# Side-chain changes in an antibody Fv against a YdeI/OmpD-associated protein

The target is a bacterial YdeI/OmpD-associated family protein, or possibly one domain of it: MASTNRRDKNGRLKRKPVEMTPDIKQALESAGLRADFDHRPPHQRNEYVAWVTRADHPDIRAKRLNQMLDELGKGGLYMRADDPASRK

The starting binder is an antibody Fv: VH: EVQLVQSGAEVKKPGESLKISCKGSGYRFYIYFIGWVRQMPGKGLEWMGIIDVVKSSTRYSPSFQGQVTISADKSITTAYLQWSSLKASDTAMYYCARYSGNNKGGYWGQGTLVTVSS VL: DIVMTQTPLSSPVTLGQPASISCRSSQSLLDSDGDTLLSWLQQRPGQPPRLLIYDASKRASGVPDRFSGSGAGTDFTLKISRVEAEDVGVYYCMQLYETPYTFGGGTKVEIK

The predicted pose of the binder on its target:
Amino acid sequence: MASTNRRDKNGRLKRKPVEMTPDIKQALESAGLRADFDHRPPHQRNEYVAWVTRADHPDIRAKRLNQMLDELGKGGLYMRADDPASRK
Amino acid sequence: EVQLVQSGAEVKKPGESLKISCKGSGYRFYIYFIGWVRQMPGKGLEWMGIIDVVKSSTRYSPSFQGQVTISADKSITTAYLQWSSLKASDTAMYYCARYSGNNKGGYWGQGTLVTVSS
Amino acid sequence: DIVMTQTPLSSPVTLGQPASISCRSSQSLLDSDGDTLLSWLQQRPGQPPRLLIYDASKRASGVPDRFSGSGAGTDFTLKISRVEAEDVGVYYCMQLYETPYTFGGGTKVEIK
Repeated sequence: MASTNRRDKNGRLKRKPVEMTPDIKQALESAGLRADFDHRPPHQRNEYVAWVTRADHPDIRAKRLNQMLDELGKGGLYMRADDPASRK
Repeated sequence: EVQLVQSGAEVKKPGESLKISCKGSGYRFYIYFIGWVRQMPGKGLEWMGIIDVVKSSTRYSPSFQGQVTISADKSITTAYLQWSSLKASDTAMYYCARYSGNNKGGYWGQGTLVTVSS
Repeated sequence: DIVMTQTPLSSPVTLGQPASISCRSSQSLLDSDGDTLLSWLQQRPGQPPRLLIYDASKRASGVPDRFSGSGAGTDFTLKISRVEAEDVGVYYCMQLYETPYTFGGGTKVEIK
């Protein structure tokens, strides 16, 4: 049985993942990067989705979405910083 | 390499319809904004509008809202600009441009010259 | 709409000398991610526009280092350190901060 550890060391529920919106899901699938996204640590996945969804203008949302896709495609980057664990 | 190839020049009469195309190739990511830009003879560049090819959603410059239709067919990576009824004042060069990621308007089509004369 | 004001209208330059083009936006182009959404385009006679500079100061791939962009907020400058014959054309600034995207009026660079 696979289990998810949804509780921290104090027994409190961890922050639940931000729900992926249809536009982010469609973008990942259309770019062929869904697996690359899924292999990122939970905090990176959560922050990418949260960051894209809290954009206050459609053009900024699109810019953030495109940055995420570029970083997933290149690997080794997370929010413009080095991410050695995802290097390809 | 990213390429945007536009359909050929058009000579039309006022009142006729027209649909011109911009076909993209050579890119690995399917997130694109294709914009259309008008350049009247001897004049500067005018942004007409943009389409998010993935969502098929469009934004128009107020000057062009209701005057043209921007559309896309993502299955063949092609964006379109169309008029239902051309005017002589539509005589211009029309460019498509790709706005995606960090290439901030970095890829431009070769242009489609539209001449509308009675 | 964001108004882009570009000066000069025409810049006749002696071959090998510098050129400087100014662009001013009616509001800040700095976004919440720290990017300044200002591009410079070159249009040679008879050709489509070509991206030179993005994010105010970053050269696009294949653009010679004699082209540089600077500025922040609302005041921007494109410089050509030594003008060559192939640099003849019209230069545009363009904001990509919000739709409708808008262009400056253009600056014609020509050899005198």

The site centres on two helical stretches of the target, roughly D23 to L33 and P58 to G73. In the starting design, VH rests against uncharged target residues, including A27, A62, N66 and L69. VL faces a more polar patch, where its CDR-L1 aspartates meet target K63, R64 and R80 and its CDR-L3 reaches target D59.

All structures and binding effects here are computed, and none has been measured. Numbering runs sequentially along each chain, and binder residues carry a VH or VL label. Each mutant is compared with its parent, the best design up to that point.

## VL Y101R

Predicted binding is essentially unchanged by VL Y101R. The CDR-L3 tyrosine lies against target D59 and hydrogen bonds to it, whereas arginine forms a salt bridge there. VL T99 also gains a hydrogen bond to target D59, and VH Y30 meets target A31. One way of engaging this aspartate seems about as good as the other, and the starting design remains the parent.

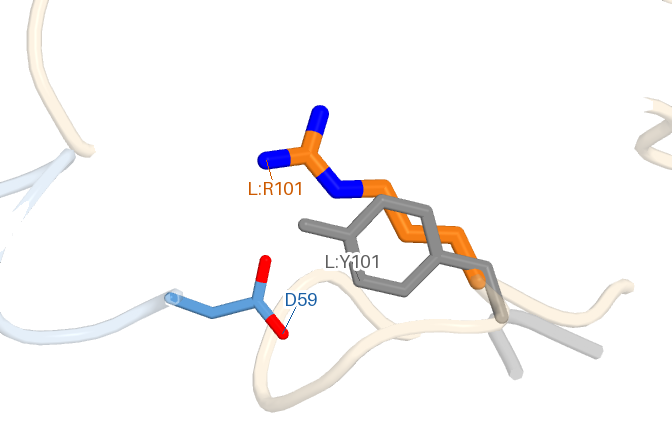
VL Y101R beside target D59, with the old side chain in gray, the new one in orange and the target in blue. These views use one predicted model apiece and draw its polar contacts as dashes; the discussion ignores those that don't recur across predictions.

## VL D35E

VL D35E is predicted to weaken binding greatly. In the parent, this CDR-L1 aspartate sits against target K63 and forms salt bridges with target K63 and R80. With glutamate, the Fv cannot be placed reliably on the target. Since the charge is the same, the likely problem is geometry: an extra methylene may carry the carboxylate past the spot where it reaches both partners. The aspartate stays.

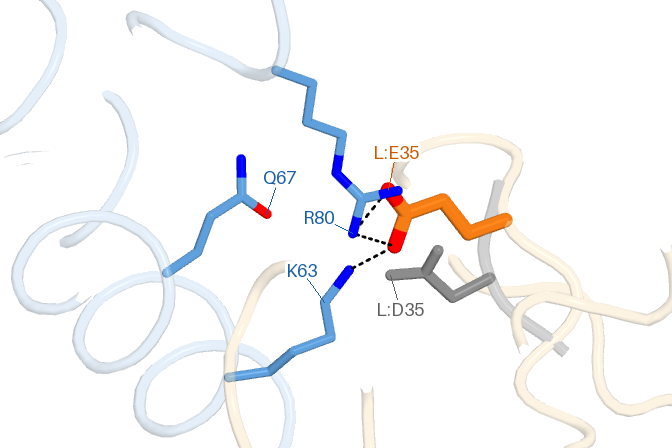
VL D35E with target K63, Q67 and R80.

## VH D52F

With VH D52F, predicted binding is much stronger. The CDR-H2 aspartate has no consistent partner on the target, while phenylalanine rests on target A62. Around it, VH Y30 gains contact with target A31, VH F33 with target N66 and VH V54 with target A27, although VH I31 loses its hold on that last alanine.

An alanine leaves room on a helix face for a ring to lie close, so the gain plausibly comes from replacing an unpaired charge with nonpolar packing. This mutant becomes the parent.

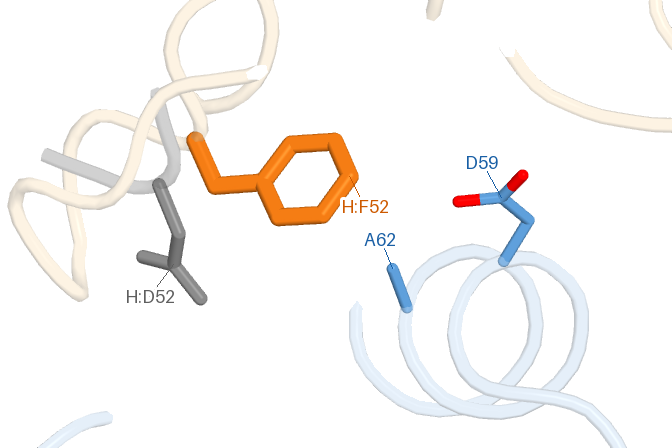
VH D52F with target D59 and A62.

## VH K55L

VH K55L outperforms the parent in silico. The CDR-H2 lysine forms a salt bridge with target D23, but also sits near the positive charge of target R61. Leucine gives up the bridge and fits against target D23, Q26 and A27. Exposed salt bridges are often worth little, and better packing with less repulsion probably outweighs this one. The mutation is carried forward alongside VH D52F.

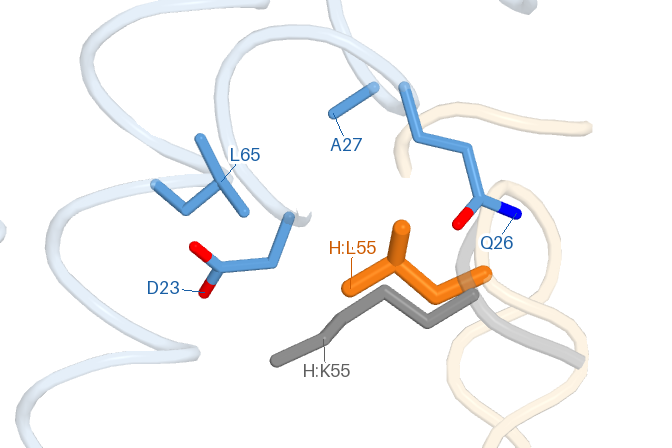
VH K55L with target D23, Q26, A27 and L65.

## VH Y32V

Predicted binding is weaker with VH Y32V. The CDR-H1 tyrosine lays its ring against target N66 and hydrogen bonds to target D70, while valine only grazes the asparagine. VH Y30 trades target S30 for G73, VH F52 loses target N66, and VH N102 loses its hydrogen bond to target R80. Valine appears to lack both the reach and the polar tip this position uses, and it is not kept.

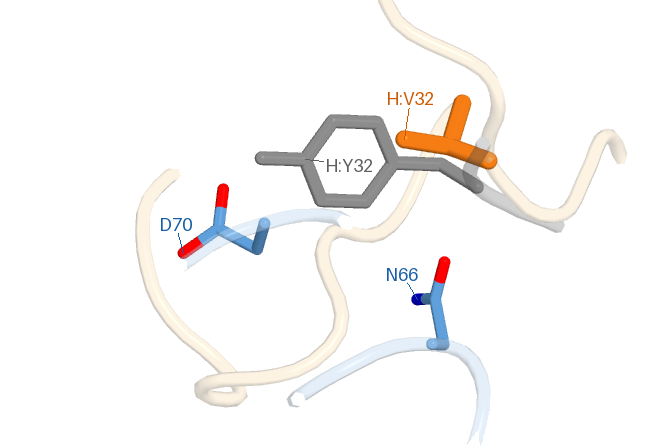
VH Y32V with target N66 and D70.

## VL S32Q

VL S32Q leaves predicted binding about where it was. The CDR-L1 serine hydrogen bonds to target R64. Glutamine reaches farther, bonding to the backbone of target R54 and D56 and touching target A55, D56 and R64, while VH Y30 loses contact with target S30. The cost of ordering and desolvating a flexible amide may cancel what the new contacts offer. The parent keeps its serine.

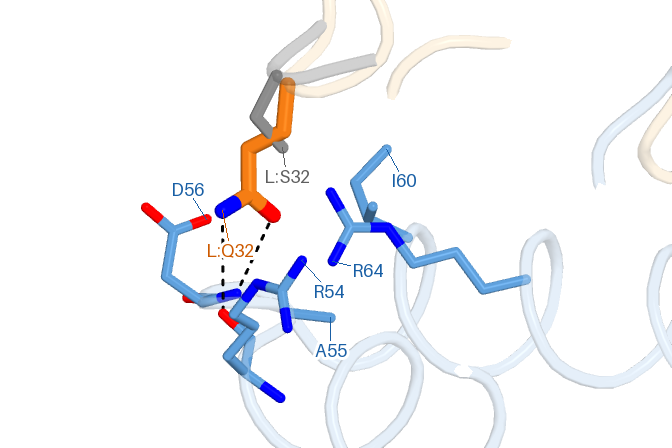
VL S32Q with target R54, A55, D56, I60 and R64.

## VL D33L

Predicted binding is sharply reduced by VL D33L. This CDR-L1 aspartate touches target W51, hydrogen bonds to it and pairs with the charges of target K63 and R64. The leucine mutant has no dependable bound arrangement. Leucine is branched like aspartate but offers neither charge nor a hydrogen bond acceptor, which probably leaves this basic patch unsatisfied. The mutation is dropped.

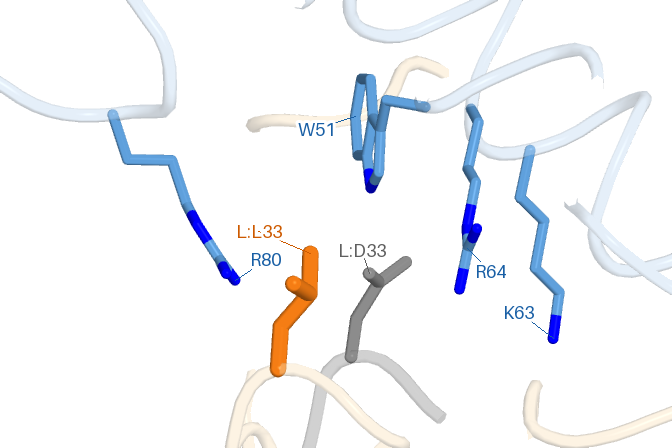
VL D33L with target W51, K63, R64 and R80.

## VH Y30W and VL S32Q

Together, VH Y30W and VL S32Q are about level with the parent by the score. VH Y30, in CDR-H1, covers target S30 and A31 and hydrogen bonds to the alanine's backbone, whereas tryptophan only brushes target S30. VL Q32 again replaces the serine's bond to target R64 with backbone bonds to target R54 and D56 and packing nearby. Elsewhere, VH R28 bonds to the backbone of target G73, and VH V54 reaches target A31. Gains and losses seem to balance, and neither mutation is kept.

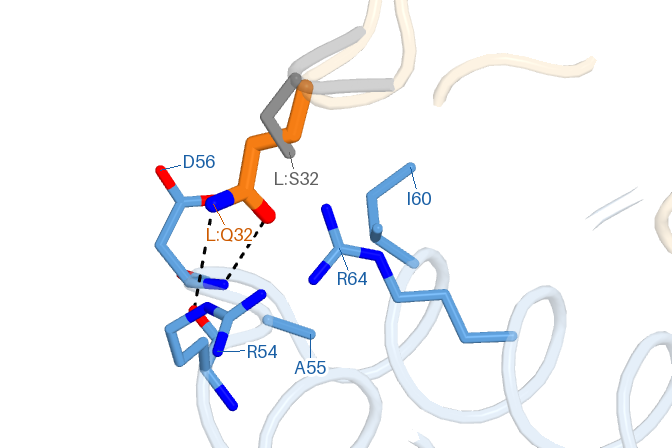
The VL S32Q mutation of this pair, with target R54, A55, D56, I60 and R64.

## VH Y30F and VH V54L

The mutant combining VH Y30F and VH V54L underperforms in silico. Lacking the hydroxyl, VH F30 still touches target A31 but loses the backbone hydrogen bond and the contact with target S30. In CDR-H2, VH L54 meets target A27 as valine does, yet VH F52 loses target N66 and VH L55 loses target Q26 and A27. The larger leucine may displace its neighbours, but this pair alone cannot assign the loss to either mutation. The parent stands.

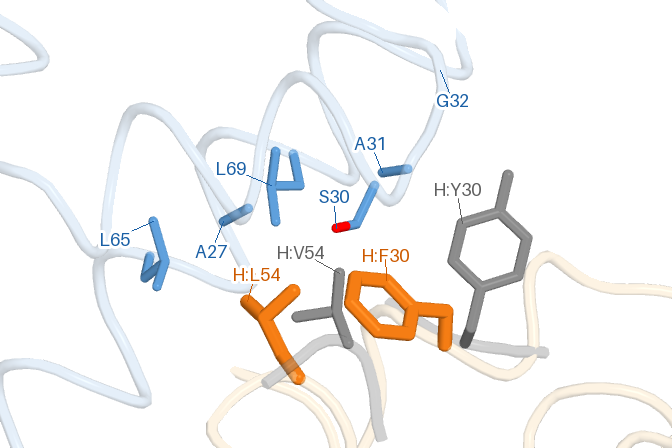
VH Y30F and VH V54L with target A27, S30, A31, G32, L65 and L69.

## VH V54Q

VH V54Q is far inferior by the score. Valine sits on target A27, and with glutamine no trustworthy complex emerges, so there are no new contacts to read. A reasonable inference is that a longer, polar side chain fits poorly where a compact, nonpolar one meets the helix. Valine is retained.

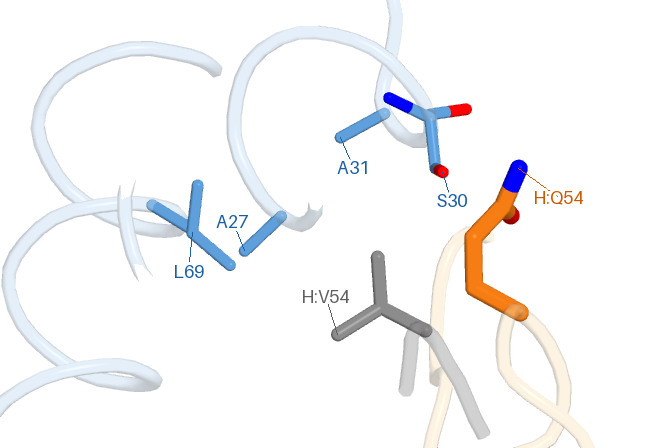
VH V54Q laid onto the parent's pose, with target A27, S30, A31 and L69.

## VH Y32R and VL D31V

Predicted binding is much weaker when VH Y32R is paired with VL D31V. The first mutation removes the tyrosine that engages target N66 and D70. The second removes a CDR-L1 aspartate that touches target I60 and forms a salt bridge with target K63. Arginine might in principle pair with target D70, but the mutant's placement is too uncertain to show any contacts. Either change or both could be responsible, and neither goes forward.

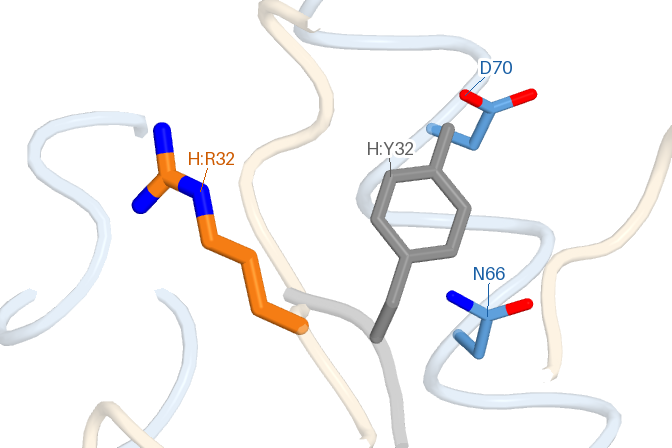
VH Y32R, with the mutant laid onto the parent's pose, beside target N66 and D70.

## VL Y97T

VL Y97T makes little difference to predicted binding. The CDR-L3 tyrosine only skims target D59 and I60, and threonine makes no lasting contact. Even a large aromatic residue in a CDR can apparently contribute little when it hardly reaches the target. The parent is unchanged.

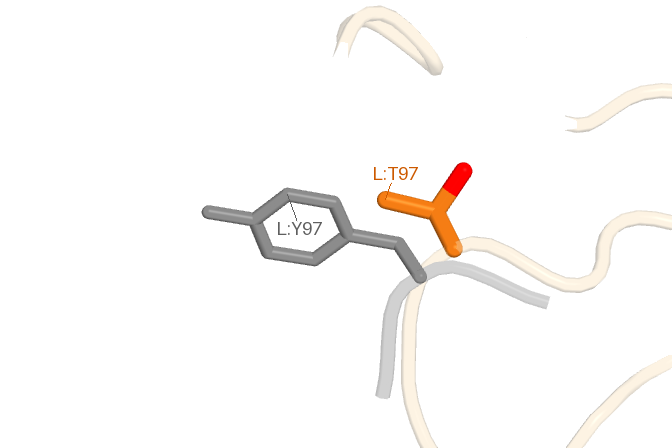
VL Y97T, with no target residue close enough to be drawn.

## VL S32W and VL E98Y

VL S32W with VL E98Y performs about as well as the parent in silico. Tryptophan exchanges the serine's hydrogen bond to target R64 for packing against target I60. In CDR-L3, tyrosine lies against target H57 and I60, where glutamate has only glancing contact with target H57 and D59.

The backbones of VL L96 and VL Y97 gain hydrogen bonds to target K63, but that lysine loses its salt bridge with VL D31 and its contact with VH K104. The bond from VH N102 to target R80 also goes. This looks like a reshuffle with no net benefit, and the pair is set aside.

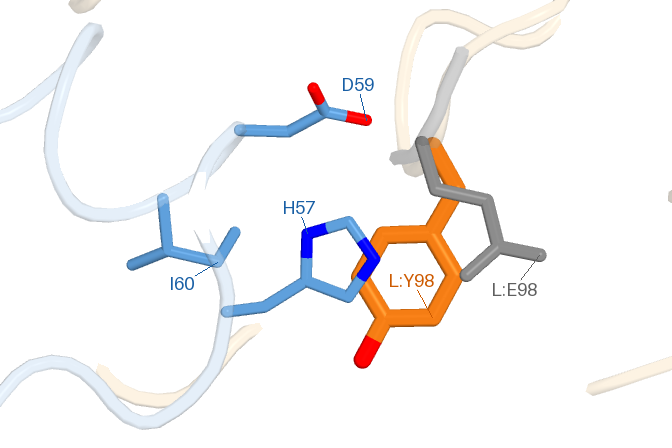
VL E98Y with target H57, D59 and I60.

## VH Y30W

On its own, VH Y30W leaves predicted binding essentially unchanged. Here tryptophan preserves the tyrosine's packing and backbone hydrogen bond at target A31, though not its contact with target S30. VH V54 gains target A31, and VH K104 loses target K63. The position seems to accept either ring, so the parent stays as it is.

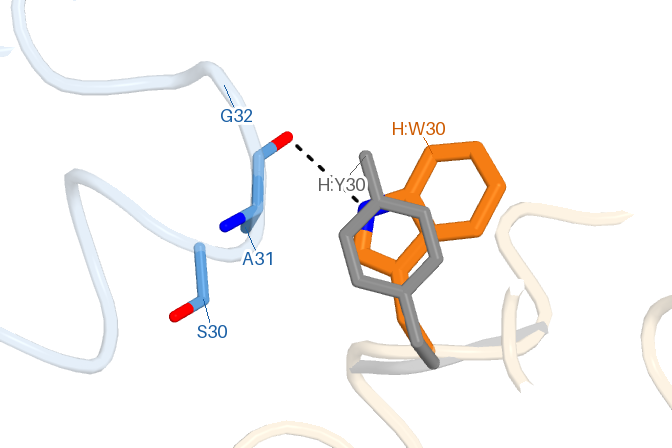
VH Y30W with target S30, A31 and G32.

## VH V54L

VH V54L alone is predicted to weaken binding. Leucine still touches target A27, but VH Y30 loses target S30, VH F52 loses target N66 and VH L55 loses target Q26. New contacts to target K63 from VH F33 and the VL L96 backbone do not compensate.

This mutation could therefore account for the earlier loss alongside VH Y30F. Taken with the glutamine result, it suggests that a side chain longer than valine disturbs the surrounding fit even when it is nonpolar. It is not kept.

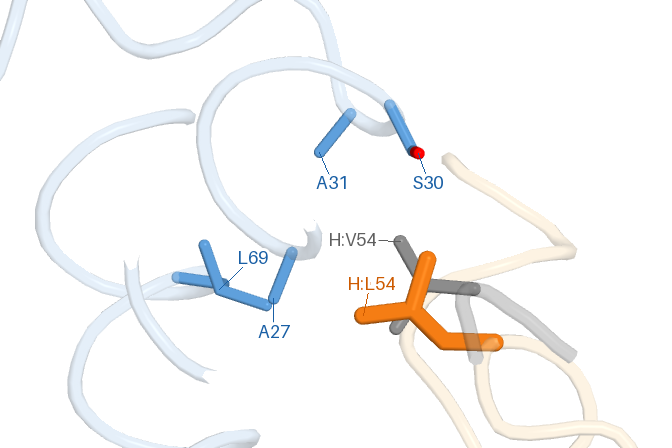
VH V54L with target A27, S30, A31 and L69.

## VH Y30T and VL E98K

Predicted binding is improved by VH Y30T together with VL E98K. Threonine gives up the tyrosine's packing and hydrogen bond and just grazes target A31. Lysine settles against target H57, which glutamate hardly reaches. VH R28 now bonds to the backbone of target A31 and VH V54 packs against that residue, while VH N102 loses target R80 and VH K104 loses target K63.

A smaller residue at VH 30 may let its neighbours approach the helix, and removing an acid near target D59 may ease repulsion. The credit cannot be divided, and both mutations enter the parent.

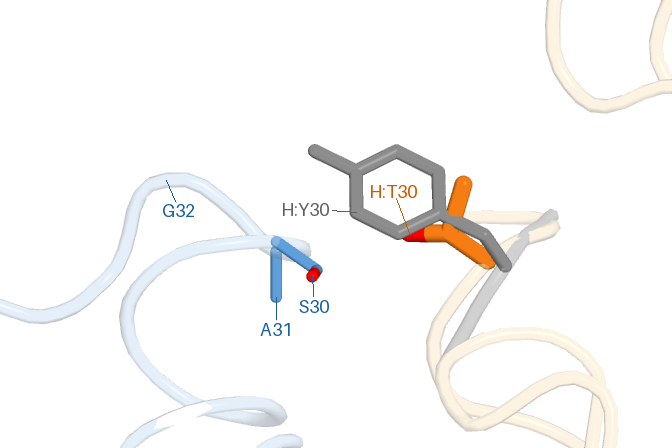
VH Y30T with target S30, A31 and G32.

## VH Y32L

VH Y32L underperforms the new parent by a wide margin in silico. Leucine holds no stable contact with the target, so both the packing against target N66 and the hydrogen bond to target D70 disappear. As with valine, a nonpolar side chain seems unable to stand in for a long, flat ring tipped with a hydroxyl. The tyrosine stays.

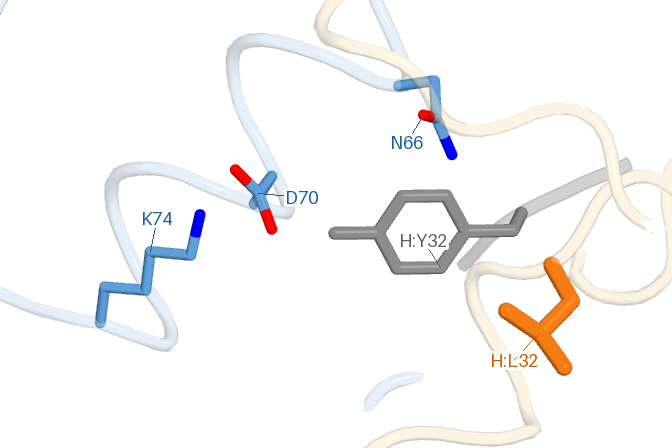
VH Y32L with target N66, D70 and K74.

## VL K98S

Predicted binding holds roughly steady with VL K98S. Serine trades the lysine's packing against target H57 for faint contact with target H57 and D59. The earlier paired gain thus seems not to require lysine itself, though it could still come from losing the glutamate, from VH Y30T or from both. The parent keeps VL K98.

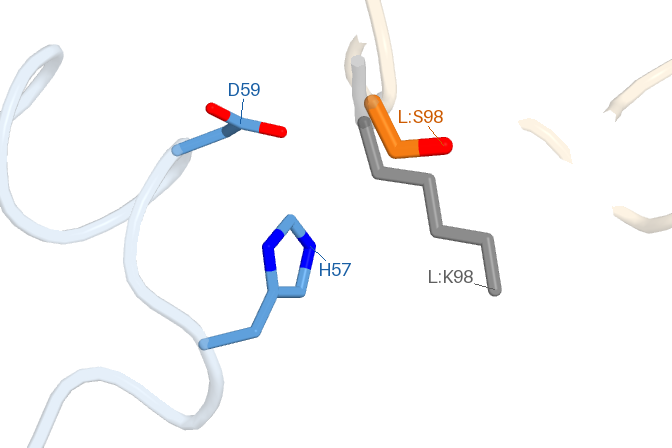
VL K98S with target H57 and D59.

## The final design and what the predictions favor

The best design carries VH Y30T, VH D52F, VH K55L and VL E98K, and its predicted binding is much stronger than that of the start.

Its sequence is: VH: EVQLVQSGAEVKKPGESLKISCKGSGYRFTIYFIGWVRQMPGKGLEWMGIIFVVLSSTRYSPSFQGQVTISADKSITTAYLQWSSLKASDTAMYYCARYSGNNKGGYWGQGTLVTVSS VL: DIVMTQTPLSSPVTLGQPASISCRSSQSLLDSDGDTLLSWLQQRPGQPPRLLIYDASKRASGVPDRFSGSGAGTDFTLKISRVEAEDVGVYYCMQLYKTPYTFGGGTKVEIK

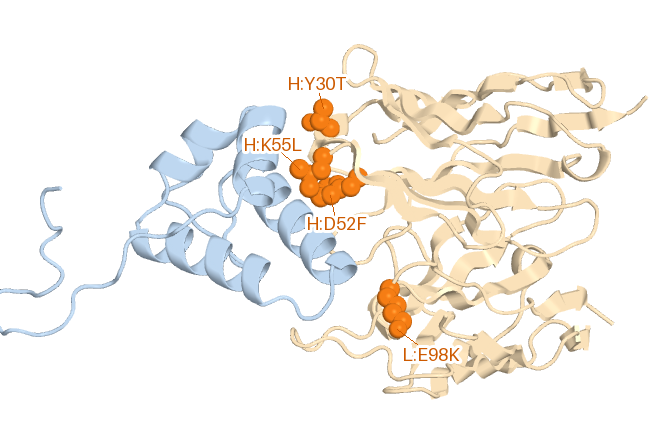
The whole final complex, with the target in pale blue, the binder in pale orange and the side chains that differ from the start as orange spheres.

In this confidently modelled complex, the predictions favor a closely fitted, nonpolar CDR-H2. That means an aromatic VH F52 over target A62, L65 and N66, a compact VH V54 against target A27, S30 and A31, and VH L55 along target D23, Q26 and A27. Beside them, they favor tyrosine at VH 32 to span target N66 and D70, with VH I31 and VH F33 packing on the same helix.

On the basic patch, they favor short acidic side chains, with VL D33 at target W51 and R64 and VL D35 at target R80. Target D59 is held by VH R59 and VL T99. VH 30 and VL 32, 97, 98 and 101 appear more tolerant, and added contacts there need not improve predicted binding.

The choices to avoid, by these predictions, are the original charged residues at VH 52 and 55, longer side chains at VH 54, aliphatic replacements for VH Y32, a nonpolar residue at VL 33, and even the small extension to glutamate at VL 35.